Editing a minibinder against a kiwifruit pectinesterase inhibitor domain

The site on this pectinesterase inhibitor domain-containing protein from Actinidia posed an awkward chemical problem. Its helices were crowded with aspartates and glutamates, next to a modest nonpolar patch. A binder had to cover that surface while compensating the carboxylates for any water it displaced.

The target sequence: MTIRATSEHTKLAISMASKITTNSETASQLASIVGDCKDSYIDALDNLKEMMNALPSRDVGIMNSMLSAAIMDFSDCDDEFSGLNSPLLEFDAKLTKMTSNGLALIKLWSFIVVEVHIGC

The starting 90-residue minibinder: GPTLIERLNPLFKRLPYPEVHALFLRVRAALEAEIRRLEAVVRSPASSPQAKEDARREIRLLTLIIPALGRRVGRKGRVDARRQGEARAA

Predicted structure:
């Protein structure tokens, strides 16, 4: 559920990035950086899709790896704006928080399953 | 523990693109070799059903990791080329 909401919010970020890059008033440097962020968001969406595909089979290795990759995709966008005002800052912050919360729950769930299976 | 992608990301950010590309090729080759080893486990009559299922799960993981790393390396190359083009134009 939370990761599906993250995917939907990523689509909104892609739409915003597209509007910025196609606006004729956007400065060339800003349009270039936002274009790189759009690519990062598309990659994140793919990673979140693969995470969700792994959920029914409880493939925690895939879920962990794909959520981690998505976090890095959002972080890459912020890194490109180092020292500049980012029109995507709030999108990146929210997406990072949503994804990190999901990853933390997957890691906690994996720990609980191991404890129940082994000892209790 | 940290995933392969988490372990590689600091190097991919720190190193110039040609070194990142070379590292990616080495990692990809190693992952492809591991997939071949796991495929042999799946095919072997000596493997237990559990060993085969574990191998299939790992194959699925590695098959997803390779393109995920490739996309990150490709983006690094585009970003570095853009910055190089801006430096030359200045």
């Amino acid at each position: 559920m939370t990761i599906r909401a993250t995917s939907e919010h990523t689509k909104l970020a892609i739409s915003m990035a597209s509007k910025i890059t196609t606006n004729s008033e956007t400065a060339s440097q800003l349009a270039s950086i936002v274009g790189d962020c759009k690519d990062s968001y598309i990659d994140a969406l793919d990673n979140l899709k693969e995470m969700m595909n792994a959920l029914p089979s409880r493939d925690v290795g895939i879920m962990n790896s794909m959520l981690s990759a998505a976090i890095m995709d959002f972080s890459d966008c912020d890194d490109e704006f180092s020292g500049l005002n980012s029109p995507l800052l709030e999108f990146d912050a929210k997406l990072t928080k949503m994804t990190s919360n999901g990853l933390a729950l997957i890691k906690l769930w994996s720990f609980i399953v191991v404890e129940v299976h082994i000892g209790c | 523990g940290p995933t392969l992608i988490e372990r590689l990301n600091p190097l991919f950010k720190r190193l110039p693109y040609p070194e990142v590309h070379a590292l990616f090729l080495r990692v990809r080759a190693a992952l492809e070799a591991e997939i071949r080893r796991l495929e042999a486990v799946v095919r072997s009559p000596a493997s237990s059903p559990q060993a085969k299922e574990d191998a299939r799960r790992e194959i699925r993981l590695l098959t997803l990791i390779i393109p995920a790393l490739g996309r990150r390396v490709g983006r690094k190359g585009r970003v570095d080329a853009r910055r190089q083009g801006e430096a030359r134009a200045a």

All structures here were computed, and each effect on binding was a judgment from a model of the interface, with nothing measured.

At the start, the binder's third helix ran along the acidic stretch, presenting R71, R72, R75, R78, R82 and R83. Its L61 and L64 lay against target I62, while its first helix covered target M72.

The first step was E6→K + L64→M, and once these edits were in the sequence, predicted affinity was lower. In the binder's first helix, E6 had hydrogen-bonded to target S68 and rested on M72, whereas lysine kept only the M72 contact. Methionine at 64 touched target E50 and I62 just as leucine had. That made the charge reversal the likelier culprit, though the edits were not tested separately.

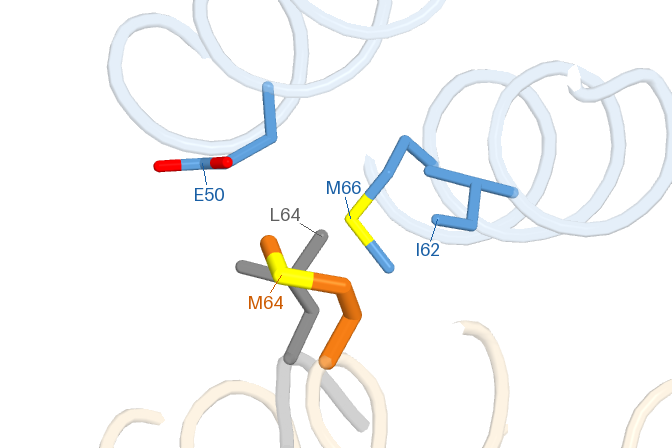
L64→M beside target E50, I62 and M66, with the old side chain gray, the new one orange and target residues blue. These views use one predicted model apiece and draw its polar contacts as dashes; the description keeps to bonds found in a majority of the models.

Relative to the best design so far, still the original, I5→R + E6→K probably bound far worse. The binder's I5 had lain on target A69 and M72, and the variant could not be placed reliably. Putting a charge on that nonpolar patch may have compounded the loss of the neighboring glutamate.

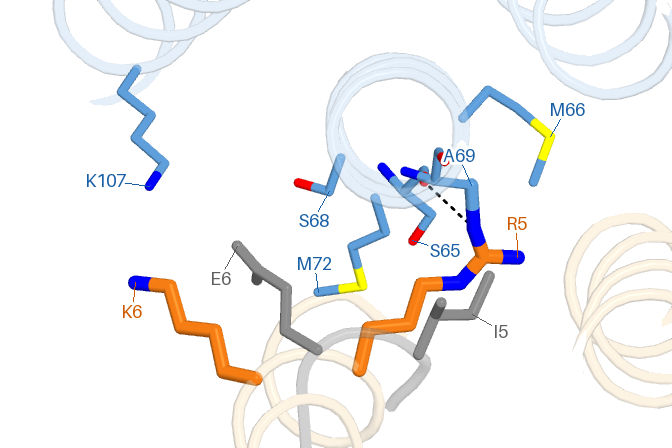
I5→R + E6→K near target S68, A69 and M72.

My guess from the modelling was that R60→W + L61→F greatly weakened binding. Binder R60 had formed a salt bridge with D59 in a target loop, and L61 had sat against target I62. No dependable complex emerged. Tryptophan cannot replace an ion pair, and two adjacent rings may have been too bulky here.

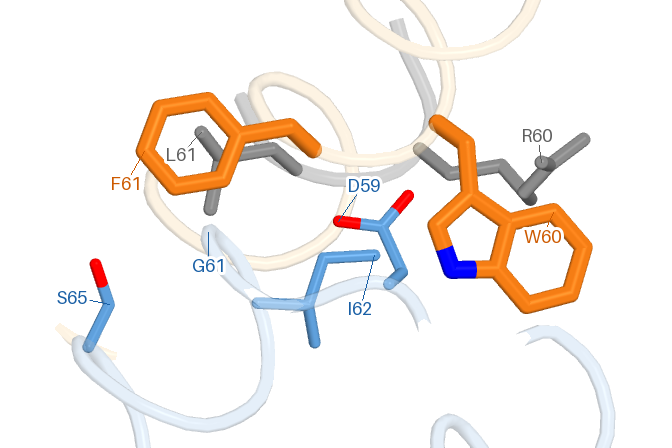
R60→W + L61→F near target D59, G61 and I62.

Here is what L61→Q + R75→F did in the next step: it lowered predicted affinity. The glutamine still reached target I62 and also touched G61. Binder R75, however, had bridged target D43, D73 and D76 and hydrogen-bonded to S40, while phenylalanine merely lay against D36 and D76. New salt bridges elsewhere, from binder E6 to target K107 and binder R57 to target D59, apparently did not make up for leaving that acidic cluster without its arginine.

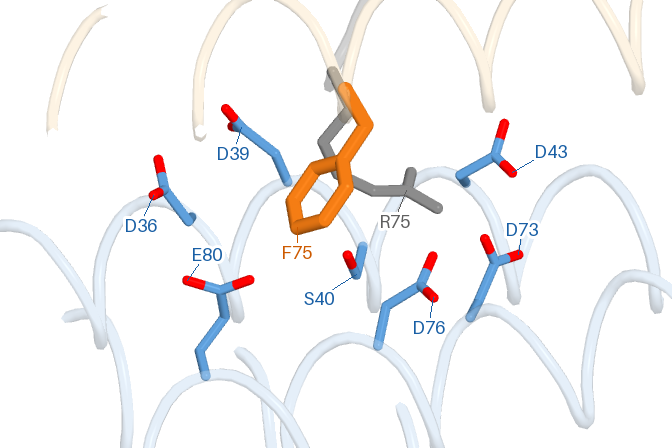
R75→F among target D36, S40, D43, D73 and D76.

Given K13→M + R72→L, the variant was expected to fall far short of the best design so far. Binder K13 had paired with target D76 and D79, and binder R72 with D73 and D76. Both replacements kept some hydrocarbon bulk but had no charge, which may explain why the model found no convincing fit.

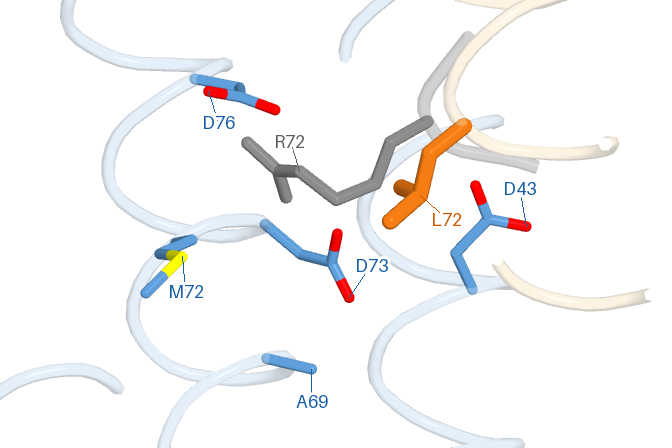
R72→L near target M72, D73 and D76, with the variant overlaid on the earlier design's pose.

With E6→Y + R75→L in place, computed affinity dropped sharply, and the binder's position became uncertain. The glutamate that had bonded to target S68 was gone, and the acids around binder position 75 were again offered a nonpolar side chain. Either could have contributed.

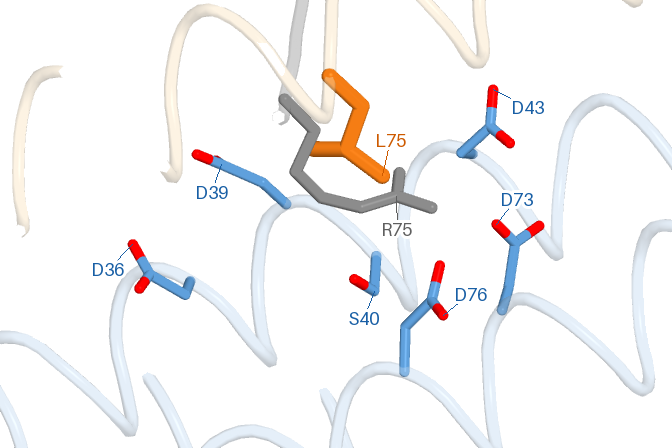
R75→L near target S40, D43, D73 and D76.

Compared with the best design so far, K13→R + R75→Y was predicted to bind much less well, and it gave no trustworthy arrangement. Arginine at 13 preserved the charge that had faced target D76 and D79, so I suspected the tyrosine more. Its hydroxyl can donate a hydrogen bond, but it cannot balance a cluster of carboxylates as a guanidinium group can.

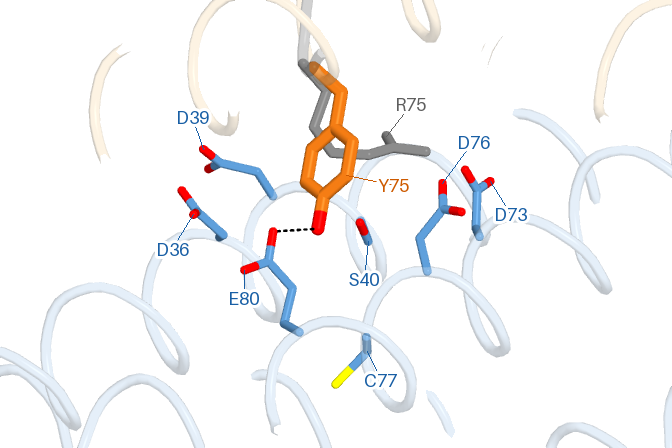
R75→Y near target S40, D73 and D76.

My reading of the prediction for R71→D + R82→Q was a large loss of binding. Binder R71 had engaged target D43 and N47, while R82 had engaged S32, D36 and E80 farther along. The model could not settle on a complex, plausibly because one arginine had been neutralized and the other turned into an acid facing acids.

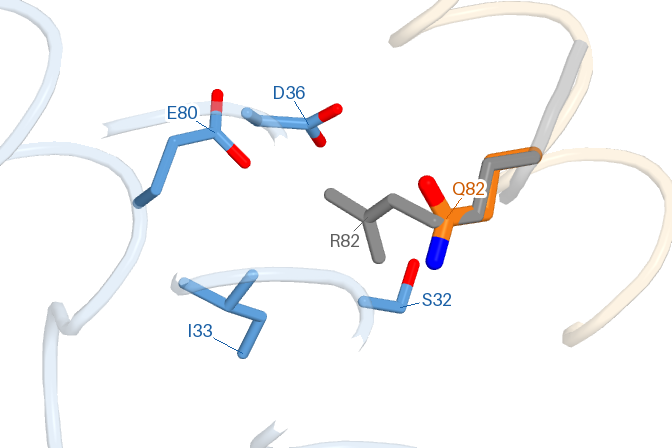
R82→Q near target S32, D36 and E80, with the variant superimposed on the earlier design's pose.

As for R57→H + I65→Y, the pair cut predicted affinity severely. Binder R57 had leaned on target D59, and binder I65 had only grazed target S65. Those light contacts did not readily explain why no reliable binding mode remained, though a large ring at 65 might have crowded the interface.

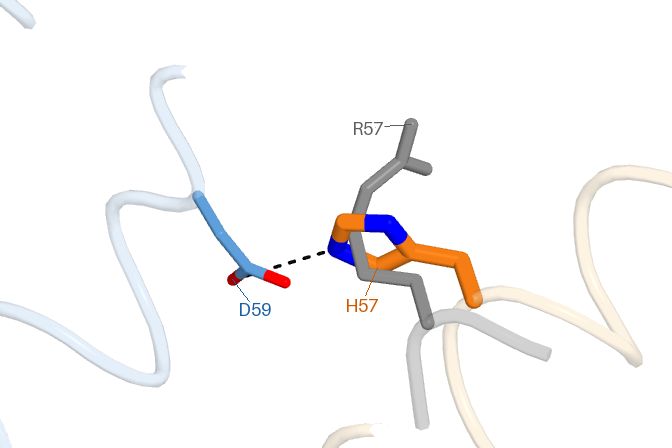
R57→H beside target D59.

With I65→T + Q84→R, the variant was expected to surpass the best design so far, and both edits were carried forward. Both lay in the binder's third helix. Threonine gave up the faint touch on target S65, and position 84 made no lasting contact before or after. Contacts therefore did not explain the gain, although extra positive charge near an acidic target might have helped.

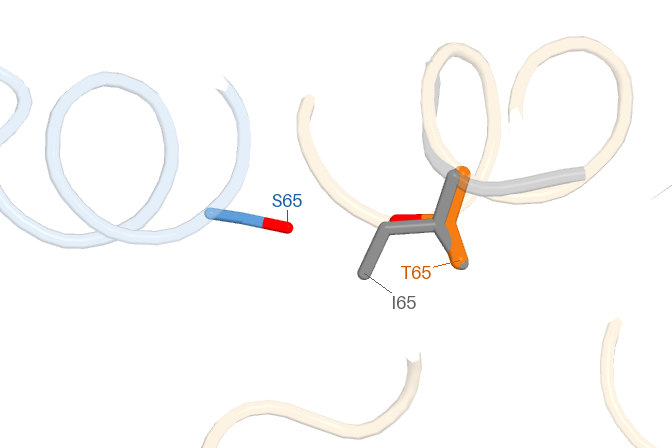
I65→T beside target S65.

Once I5→A + G85→A were added, predicted affinity was higher again, and this became the best design so far. Alanine at 5 kept target M72 but let go of A69. Binder K13 gained a hydrogen bond to target S75, while binder T3 lost target N64 and binder R72 lost target D73. Position 85 had no steady partner, but alanine favors a helix more than glycine does, so the benefit may have been structural.

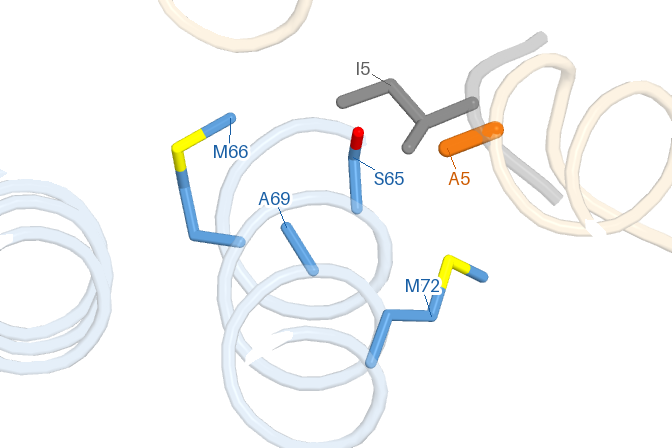
I5→A near target A69 and M72.

Relative to that design, K76→N + R82→S probably bound far worse. By then, binder K76 was paired with target D76, and binder R82 with target D36. Short neutral side chains offered neither the reach nor the charge for those salt bridges, a likely reason the variant could not be docked with any certainty.

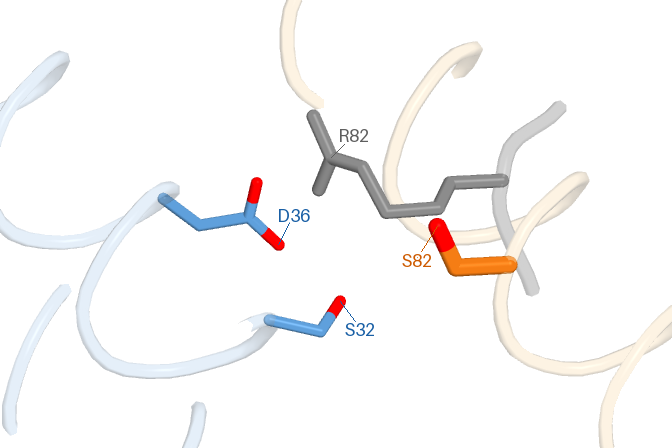
R82→S near target S32 and D36.

My guess, going by the model, was that L61→Y + R71→Q weakened binding a great deal. The tyrosine lay on target G61 and I62. The glutamine touched target D43 and kept the hydrogen bond to N47, but lost the salt bridge that arginine had been making with D46. Binder A5 and E6 also slipped off target M72, and binder K13 off target S75, although binder R72 regained target D73. The missing charge, a ring that shifted the binder, or both could have been responsible.

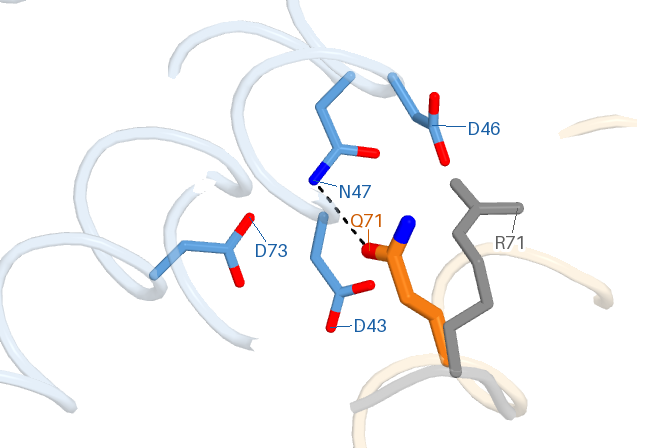
R71→Q among target D43, D46 and N47.

Here is what P67→K + G74→E did: it raised predicted affinity, and both edits were kept. Neither original residue had held a steady contact. The lysine only brushed target D46, and the glutamate had no regular partner. Elsewhere, binder R60, L64 and R71 settled against target I62, M66 and D43 respectively, while binder R83 and E86 lost their links to target D36 and S32. Proline and glycine both tend to destabilize helices, so replacing them may have steadied the third helix.

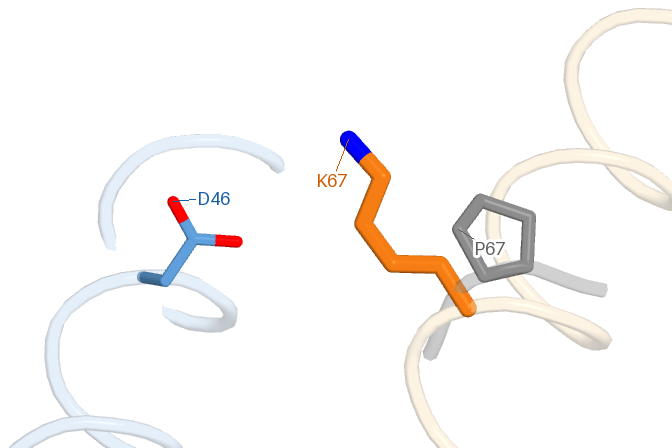
P67→K beside target D46.

Given A5→F + L61→N, the variant was expected to roughly equal the best design so far, and it was not adopted. Phenylalanine lay on target S65, S68 and A69 instead of M72. Asparagine kept target I62 and added a hydrogen bond to S65. Binder E6 lost its bond to target S68 as binder T3 formed one, so the changes looked like an even trade.

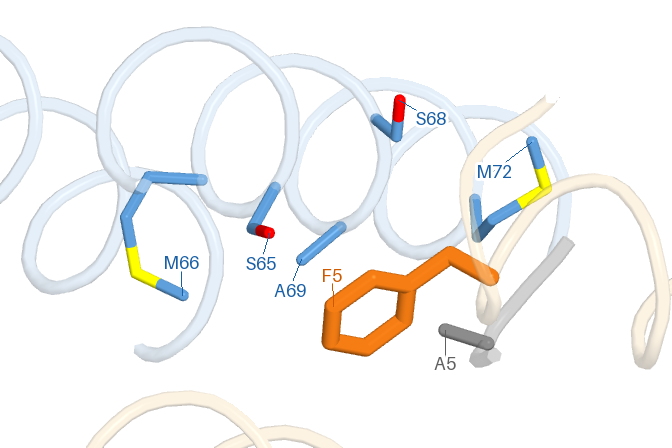
A5→F near target S65, S68, A69 and M72.

With L61→I + R78→K in the sequence, predicted affinity was essentially unchanged, and the best design so far stood. Isoleucine touched target G61 as well as I62, though binder L64 lost I62 and binder T3 lost target S65. Lysine preserved arginine's salt bridge to target D39, suggesting that either cation could serve at 78.

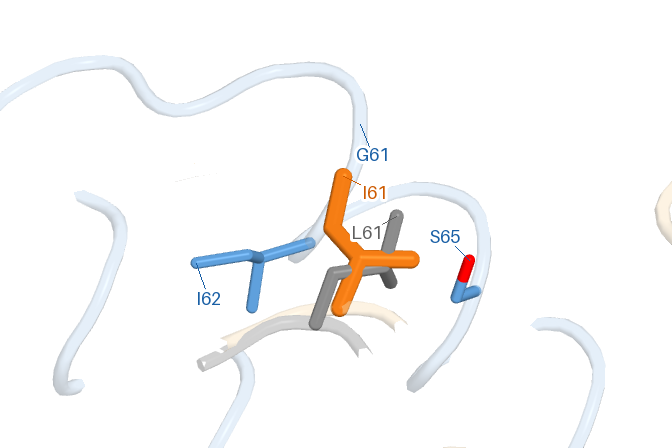
L61→I near target G61 and I62.

Against the best design so far, A5→L + N9→E probably bound about the same, and it was set aside too. Leucine restored contact with target A69 while keeping M72. Glutamate at 9 still touched target M72 but brought a negative charge close to target D76, and binder E6 came off M72. Added packing and repulsion may have cancelled, or neither may have mattered much.

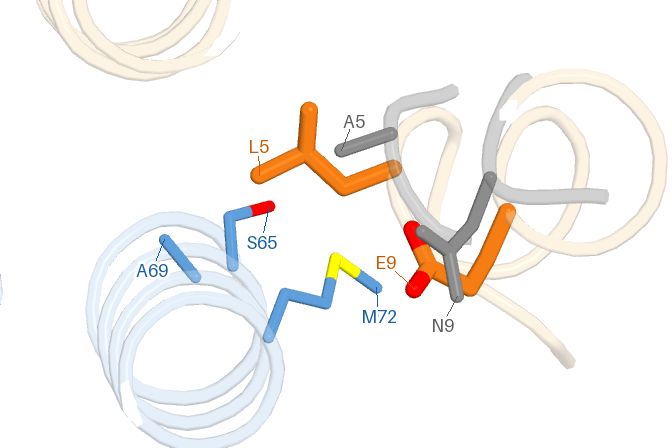
A5→L + N9→E near target S65, A69 and M72.

The best design overall carried I5→A + I65→T + P67→K + G74→E + Q84→R + G85→A. It was predicted to bind far better than the starting design, with a confidently modelled interface.

Its sequence: GPTLAERLNPLFKRLPYPEVHALFLRVRAALEAEIRRLEAVVRSPASSPQAKEDARREIRLLTLTIKALGRRVERKGRVDARRRAEARAA

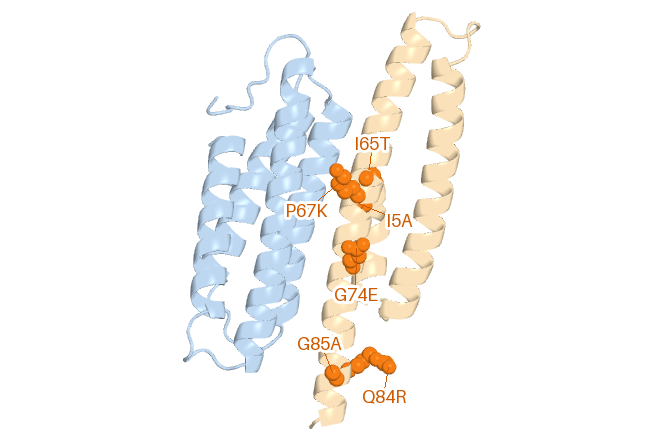
The final complex, with the target pale blue, the binder pale orange and side chains that differ from the start as orange spheres.

For this target, the predictions favored long, positive side chains along a well-formed helix. Binder R75 sat at the center, bridging target D43, D73 and D76, with binder R71 serving target D43, D46 and N47, and binder R82 serving target D36. Binder K13, R72 and K76 converged on target D76, binder R60 and R83 met target E50 and E80, and either arginine or lysine suited position 78 opposite target D39. Every variant that took the charge from binder position 13, 60, 71, 72, 75, 76 or 82 fared worse, although edits always came in pairs, so individual blame remained an inference.

Around target I62 and M72, the models favored leucine at binder position 64, a medium-sized residue at 61 and an uncharged one at 5, where alanine was enough. They also favored keeping glutamate at 6, beside target S68. The things they argued against were nonpolar or aromatic groups in the acidic cluster, rings at binder position 61 and, more tentatively, proline or glycine within the helix that presented the arginines.